# Antibody Fv substitutions against a 4Fe-4S ferredoxin

The target was the 4Fe-4S ferredoxin from Planctomycetota bacterium.

Target sequence: MARLIHDEKLCTGCRTCMMVCAVVNQGAANPKKAALRIVPHMPEPRFSAVVCNQCGHCADVCPNDAIEKRDGVYVINADNCTACYSCVDECPQNAIFTHPDMETPIKCVLCGECVQECPRSALSIAD

Starting Fv, numbered sequentially along each chain: VH: EVQLVESGGDLVKPGGSLKLSCAASRFTFSKYAMSWVRQTPDKRLEWVATISNKAKKTYYPDSVKGRFTISRDNAKNTLYLQMSSLRSEDTAMYYCARGYGNIMDYWGQGTSVTVSS VL: DVVMTQTPLSLPVSLGDQASISCRSSQSALRKVGDYSLHWYLQKPGQSPKVLMYKASNRASGVSDRFSGSGSGTDFTLKISRVEAEDLGVYFCSQQKGVRTTFGAGTKLELK

Modelled complex:
């Protein structure tokens, strides 16, 4: 099962991954629309990430059948979503996000653009 | 206006079975999650089942799990509740309800089920 | 499991009175998105329940501004500024957690 992996030992907290994710997937240069978050642990020079592990619990709780498994990846179908936000509330990883400009929640679709653009190679896709 | 009409309520003996129907009209039925909620004689409301728009997921509280089966036929705009192993505690008015967001925005008029010896 | 407690269970009033109904939950109704999964339904005599308030303080379409909802966390209140005959019936609060909905026992608003 493919999933996004973050290595704290390599991450510098630059947030390039968040910007790229938002631009590619939402058409907006706004990191608050990214499908991952980089979390600082000040005063430590350590940065962790909130990332989806593709567990599928969001699909189990979606009453609208709006979350579909496509090639091992769980994807929100906006046409079926009613913005009830059960998936946001129930995500064990807290990795489904909302934005005031968007009705549909934001979830990682494993596109890999963040992996390609991380200057420290702190992100990878692993089985 | 959304219309929901339940039918199939009856008097049954303990251990019996009954199938309720809910005819839906005046909205696109297949775009909404649907629920059954019952009102017991003491007037308390209890959620008893939910089914997703395309019937891929069903949900039940422990009180009815394994005894009740919710289903839907989106081609006929009809919601169903198959009840088995009925108990006196299942005596209630059964409402079908349409889900939107996290509320039940429209309710039918109910169908009465009495489980008695 | 969520437990919802409504008080009072019976509320006798005269027309024109102010009325206040309390709902307390064993678990916070605050969702991660910052709203509340706490709702109010009114069941008028001989009718099925109808949504009255959603997300604690928002009136459903067609509901008089005499109704207001407030509260946070585990404690919520529905107020009626001036009771009219059409307001009589049983008021239920509810909380949705995941796909599960739990209802309070109801408050019967009735004439003295």
């Amino acid at each position: 099962m493919a999933r996004l992996i973050h290595d704290e030992k390599l991450c510098t907290g630059c947030r390039t991954c968040m910007m790229v994710c938002a631009v590619v997937n939402q058409g907006a240069a706004n990191p608050k629309k990214a499908a991952l978050r980089i979390v600082p642990h000040m005063p430590e020079p350590r940065f962790s990430a909130v990332v989806c592990n593709q567990c599928g619990h969001c699909a189990d709780v979606c009453p609208n059948d709006a979350i579909e498994k496509r090639d091992g990846v769980y994807v929100i179908n906006a046409d079926n979503c009613t913005a009830c936000y059960s998936c946001v509330d129930e995500c064990p990883q807290n990795a489904i996000f909302t934005h005031p400009d968007m009705e549909t929640p934001i979830k990682c679709v494993l596109c890999g653009e963040c992996v390609q653009e991380c200057p420290r190679s702190a992100l990878s896709i692993a089985d | 206006e959304v219309q929901l009409v339940e039918s199939g309520g009856d008097l049954v003996k303990p251990g019996g079975s009954l199938k309720l129907s809910c005819a839906a009209s005046r909205f696109t039925f297949s775009k909404y999650a649907m629920s059954w909620v019952r009102q017991t004689p003491d007037k308390r409301l209890e959620w008893v089942a939910t089914i997703s728009n395309k019937a891929k997921k069903t949900y039940y509280p422990d009180s009815v799990k394994g005894r009740f089966t919710i289903s839907r036929d989106n081609a006929k705009n009809t919601l169903y509740l198959q009840m088995s192993s009925l108990r006196s505690e299942d005596t209630a008015m059964y409402y079908c309800a349409r889900g939107y967001g996290n509320i039940m925005d429209y309710w039918g008029q109910g169908t009465s089920v009495t489980v008695s010896s | 499991d969520v437990v919802m407690t409504q008080t009072p269970l019976s509320l006798p009033v005269s027309l024109g009175d102010q009325a206040s109904i309390s709902c307390r939950s064993s678990q916070s109704a605050l969702r991660k998105v910052g709203d509340y999964s706490l709702h109010w339904y009114l069941q008028k005599p001989g009718q099925s329940p109808k949504v009255l308030m959603y997300k604690a303080s928002n009136r459903a379409s067609g509901v008089s501004d005499r109704f207001s909802g407030s509260g946070s966390g585990t404690d919520f209140t529905l107020k009626i500024s001036r009771v009219e005959a059409e307001d009589l019936g049983v008021y239920f609060c509810s909380q949705q957690k995941g796909v599960r909905t739990t209802f309070g026992a109801g408050t019967k608003l009735e004439l003295k």

All structures and binding effects described here were predicted by a model, not observed in experiments.

## 1. VH Y59V + VL K32Q

Predicted affinity decreased sharply with VH Y59V + VL K32Q. In CDR-H2, Tyr59 had hydrogen-bonded to the backbone of target Asp60, while Lys32 in CDR-L1 had engaged target Val88, Asp89, Cys91 and Asn94. The mutant could not be placed reliably on the target, and neither substitution could be blamed alone. The starting Fv remained the template.

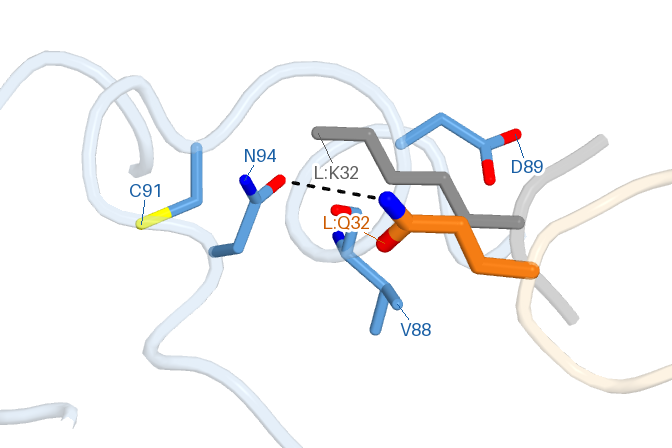
VL K32Q near target Val88, Asp89, Cys91 and Asn94, with the old side chain gray, the new one orange and target residues blue. The close-ups each come from a single predicted structure, whose polar contacts are dashed; the description keeps to bonds found in a majority of the models.

## 2. VH K54L

VH K54L, in CDR-H2, left predicted affinity essentially unchanged. Like lysine, leucine hydrogen-bonded through its backbone to target Asp65, and it also rested against that residue. Lost contacts between VH Tyr100 and target Thr82, and between VL Lys32 and target Val88, may have offset this packing. The template was kept.

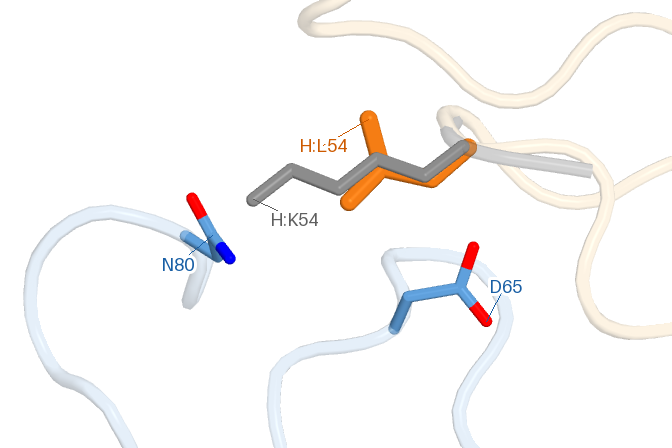
VH K54L beside target Asp65 and Asn80.

## 3. VH K54Y

With VH K54Y, predicted affinity increased, and the mutant became the template. Tyrosine met target Asp65 just as leucine had, but hydrogen bonds also formed from VH Asn53 to target Asn64 and from VH Tyr59 to the backbone of target Cys62. The ring may have helped by seating the surrounding loop more favorably.

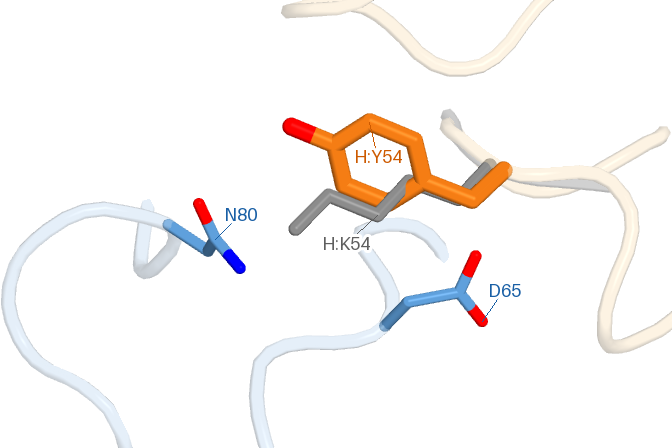
VH K54Y beside target Asp65 and Asn80.

## 4. VH S52V + VH Y100F

Combining VH S52V + VH Y100F caused a large decrease in predicted affinity. Ser52 in CDR-H2 had touched target Pro63 and hydrogen-bonded to Asp65, and Tyr100 in CDR-H3 had lain against target Thr82. Each substitution removed a hydroxyl, but their effects could not be separated, and the modelled complex was too uncertain to interpret. Neither was retained.

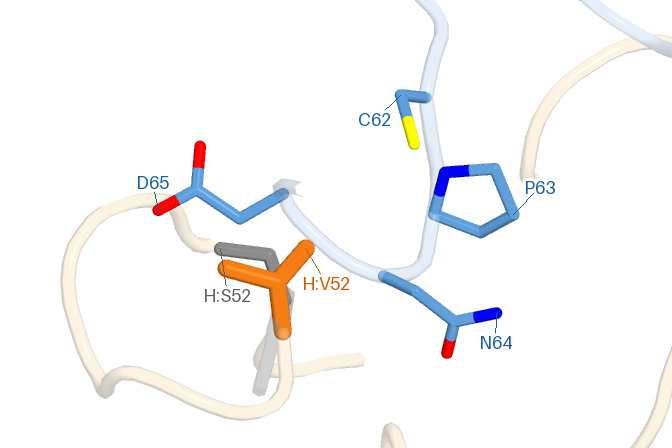
VH S52V with target Cys62, Pro63, Asn64 and Asp65.

## 5. VH K57Q + VL G98F

VH K57Q + VL G98F increased predicted affinity, and both entered the template. In CDR-H2, Gln57 lay against target Asp60, where the template's lysine had formed a salt bridge. In CDR-L3, Phe98 exchanged glycine's backbone hydrogen bond to target Glu90 for packing against Val61 and Glu90. VL Val99 lost touch with target Val61, and VH Tyr59 lost its bond to target Cys62. Added nonpolar contact plausibly outweighed these losses, although the gain belonged to the pair.

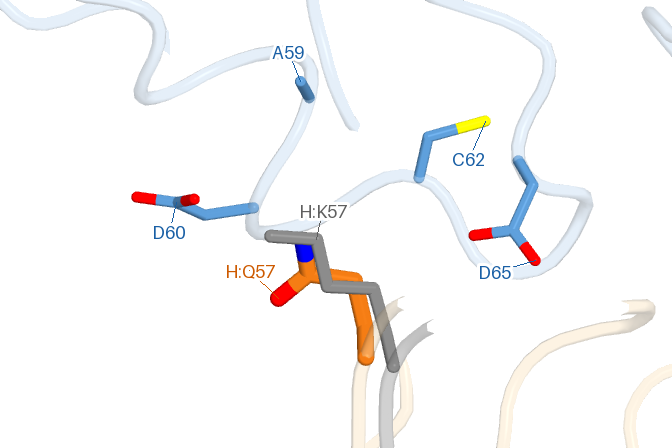
VH K57Q with target Ala59, Asp60, Cys62 and Asp65.

## 6. VH Y59R

A steep decrease in predicted affinity followed VH Y59R, which was dropped. Arginine preserved the hydrogen bond to the backbone of target Asp60 but not tyrosine's packing there. The Fv shifted, separating VL Phe98 from target Val61 and Glu90 and breaking the bond from VH Asn53 to target Asp65. The aromatic ring probably helped orient the binder.

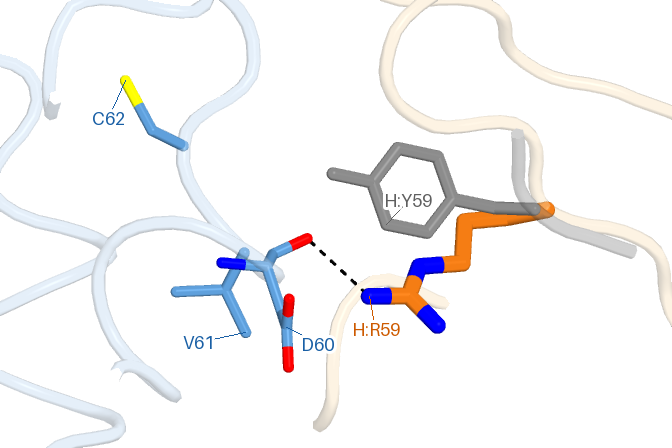
VH Y59R with target Asp60, Val61 and Cys62.

## 7. VL K32F

Predicted affinity decreased with VL K32F, so lysine stayed. Phenylalanine lay against target Tyr85 and Thr98, giving up lysine's hydrogen bonds to Asp89, Cys91 and Asn94. VH Tyr59 also lost its packing against target Asp60. A nonpolar ring apparently could not compensate for that polar network.

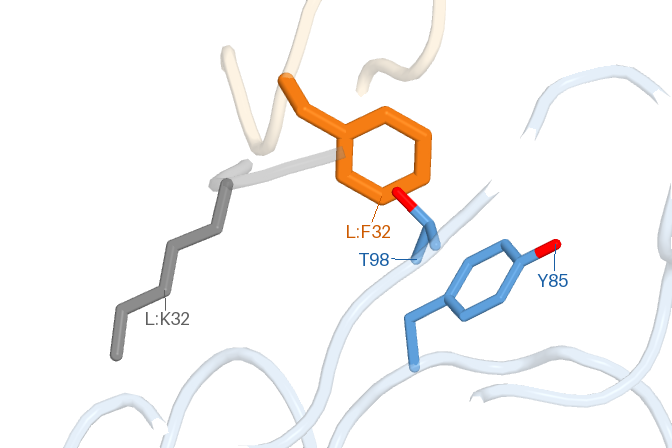
VL K32F near target Tyr85 and Thr98, with the old binder overlaid on the new pose.

## 8. VL F98K

VL F98K greatly decreased predicted affinity and was discarded. Lysine touched target Glu90 and hydrogen-bonded to it through its own backbone, but formed no salt bridge and lost the contact with target Val61. VL Val99 regained that contact, while a backbone bond to target Asp65 passed from VH Asn53 to VH Lys56. The site seemed to favor aromatic packing over a complementary charge.

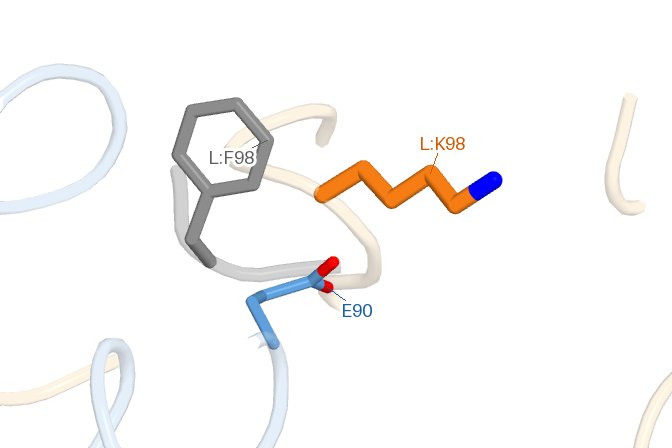
VL F98K near target Glu90, with the old binder overlaid on the new pose.

## 9. VH G101K

In CDR-H3, VH G101K produced an increase in predicted affinity and was carried forward. Glycine had only grazed target Thr82 and Cys84, whereas lysine settled against Cys84. No salt bridge appeared there, so the benefit may have come from the side chain's reach.

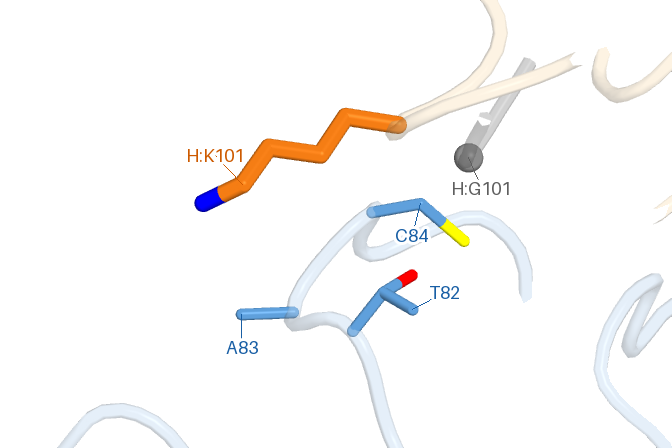
VH G101K with target Thr82, Ala83 and Cys84.

## 10. VH N53D

Predicted affinity held roughly steady with VH N53D, and the template stood. Aspartate kept the main-chain hydrogen bond with target Pro63 and still touched and bonded to Asn64. Bonds to the target's Asn64 backbone and to Asp65 disappeared, suggesting that they were dispensable or compensated.

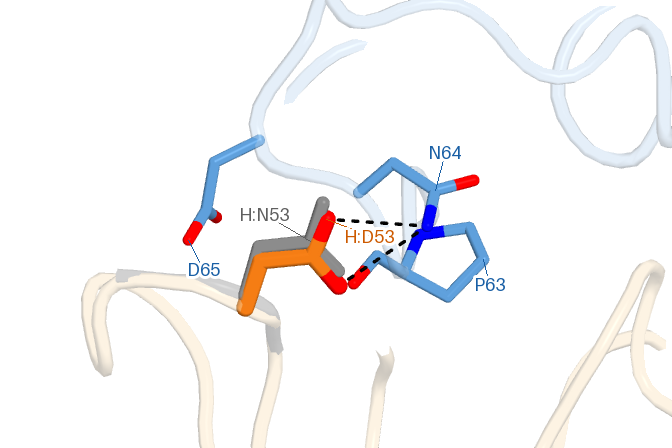
VH N53D with target Pro63, Asn64 and Asp65.

## 11. VH S52P

For VH S52P, the decrease in predicted affinity was large, and serine was retained. Proline contacted target Pro63 and Asp65 but lacked serine's hydrogen bond. VH Asn53 lost its main-chain bond with target Pro63, and VH Tyr59 its packing against target Asp60. New backbone bonds from VH Ala55 and Lys56 to target Asp65 did not compensate, perhaps because proline distorted the loop.

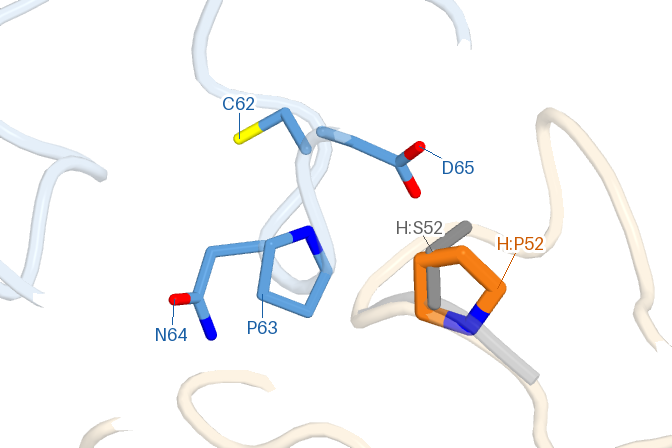
VH S52P with target Cys62, Pro63, Asn64 and Asp65.

## 12. VH Y59W

VH Y59W made no appreciable difference to predicted affinity and was not adopted. Tryptophan kept the bond to the backbone of target Asp60, while its packing moved to Val61, Cys62 and Pro63. Since arginine had also kept that bond, an aromatic surface looked like the more important feature.

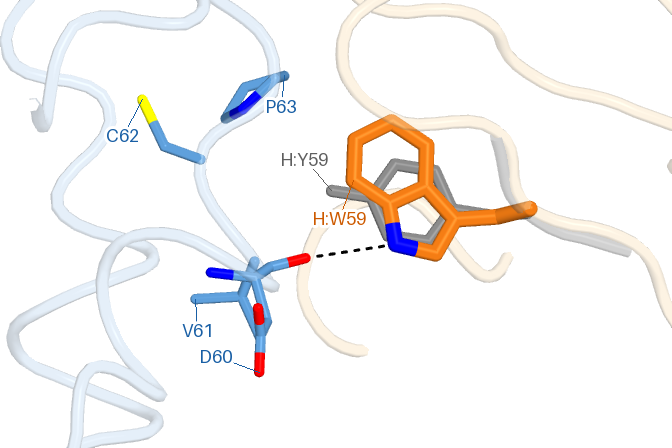
VH Y59W with target Asp60, Val61, Cys62 and Pro63.

## 13. VH N53L

Introducing VH N53L decreased predicted affinity, leaving the template as it was. Leucine maintained the main-chain bond with target Pro63 and touched Asn64, but made no hydrogen bond to Asn64 or Asp65. Comparison with the tolerated aspartate suggested that a polar link to target Asn64 mattered.

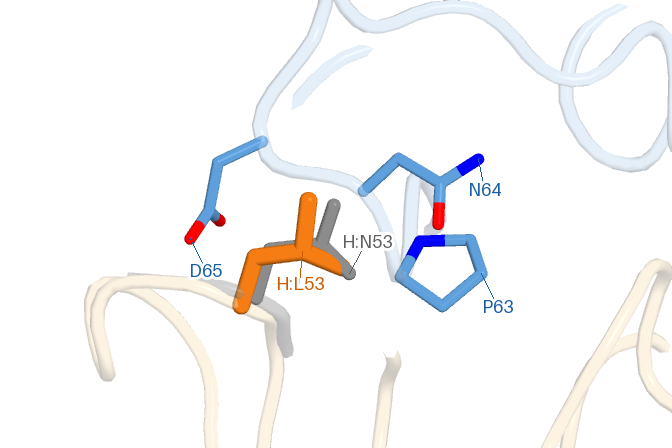
VH N53L with target Pro63, Asn64 and Asp65.

## 14. VH A55G

After VH A55G, in CDR-H2, predicted affinity was about the same. Alanine had scarcely reached target Asp65, whereas glycine's backbone hydrogen-bonded to it. Greater loop flexibility may have cancelled the benefit, and alanine was kept.

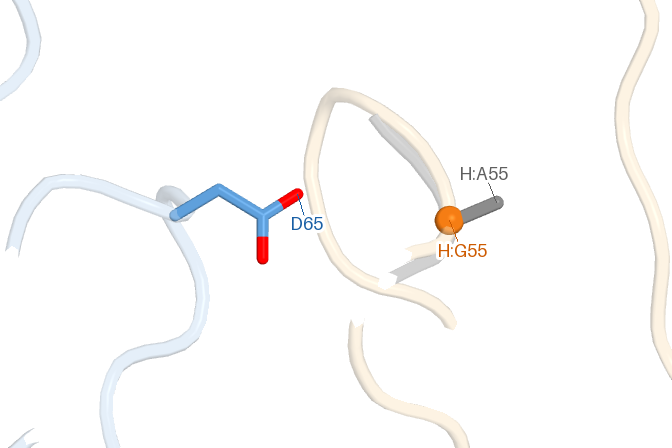
VH A55G beside target Asp65.

## Final design and what the predictions favored

The best design was mutant 9, carrying VH K54Y + VH K57Q + VH G101K + VL G98F. Its predicted affinity was far higher than that of the starting Fv, and its interface was modelled with confidence.

Final Fv: VH: EVQLVESGGDLVKPGGSLKLSCAASRFTFSKYAMSWVRQTPDKRLEWVATISNYAKQTYYPDSVKGRFTISRDNAKNTLYLQMSSLRSEDTAMYYCARGYKNIMDYWGQGTSVTVSS VL: DVVMTQTPLSLPVSLGDQASISCRSSQSALRKVGDYSLHWYLQKPGQSPKVLMYKASNRASGVSDRFSGSGSGTDFTLKISRVEAEDLGVYFCSQQKFVRTTFGAGTKLELK

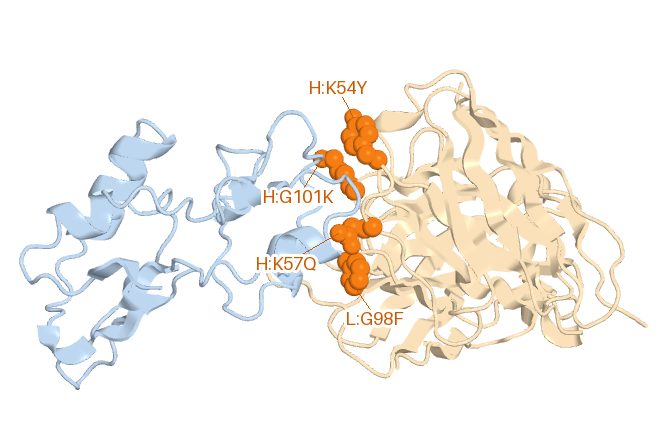
The final complex, with the target pale blue, the binder pale orange and side chains differing from the start as orange spheres.

Along target Asp60 to Asp65, the predictions favored a CDR-H2 mixing polar and aromatic side chains: a small hydrogen-bonding serine at VH 52, asparagine or aspartate at VH 53, tyrosine at VH 54, and tyrosine or tryptophan at VH 59. Phenylalanine at VL 98, introduced alongside VH Gln57, spanned target Val61 and Glu90.

Along target Thr82 to Asn94, they favored lysine at VH 101 for packing and at VL 32 for hydrogen bonding. In the final model, VL Arg31 and Lys97 also formed salt bridges with target Asp89 and Glu90, respectively, though neither position was varied.

The predictions argued against proline at VH 52 and against nonpolar replacements at VH 53 or VL 32. They also disfavored trading the rings at VH 59 or VL 98 for positive charges, even beside acidic target residues.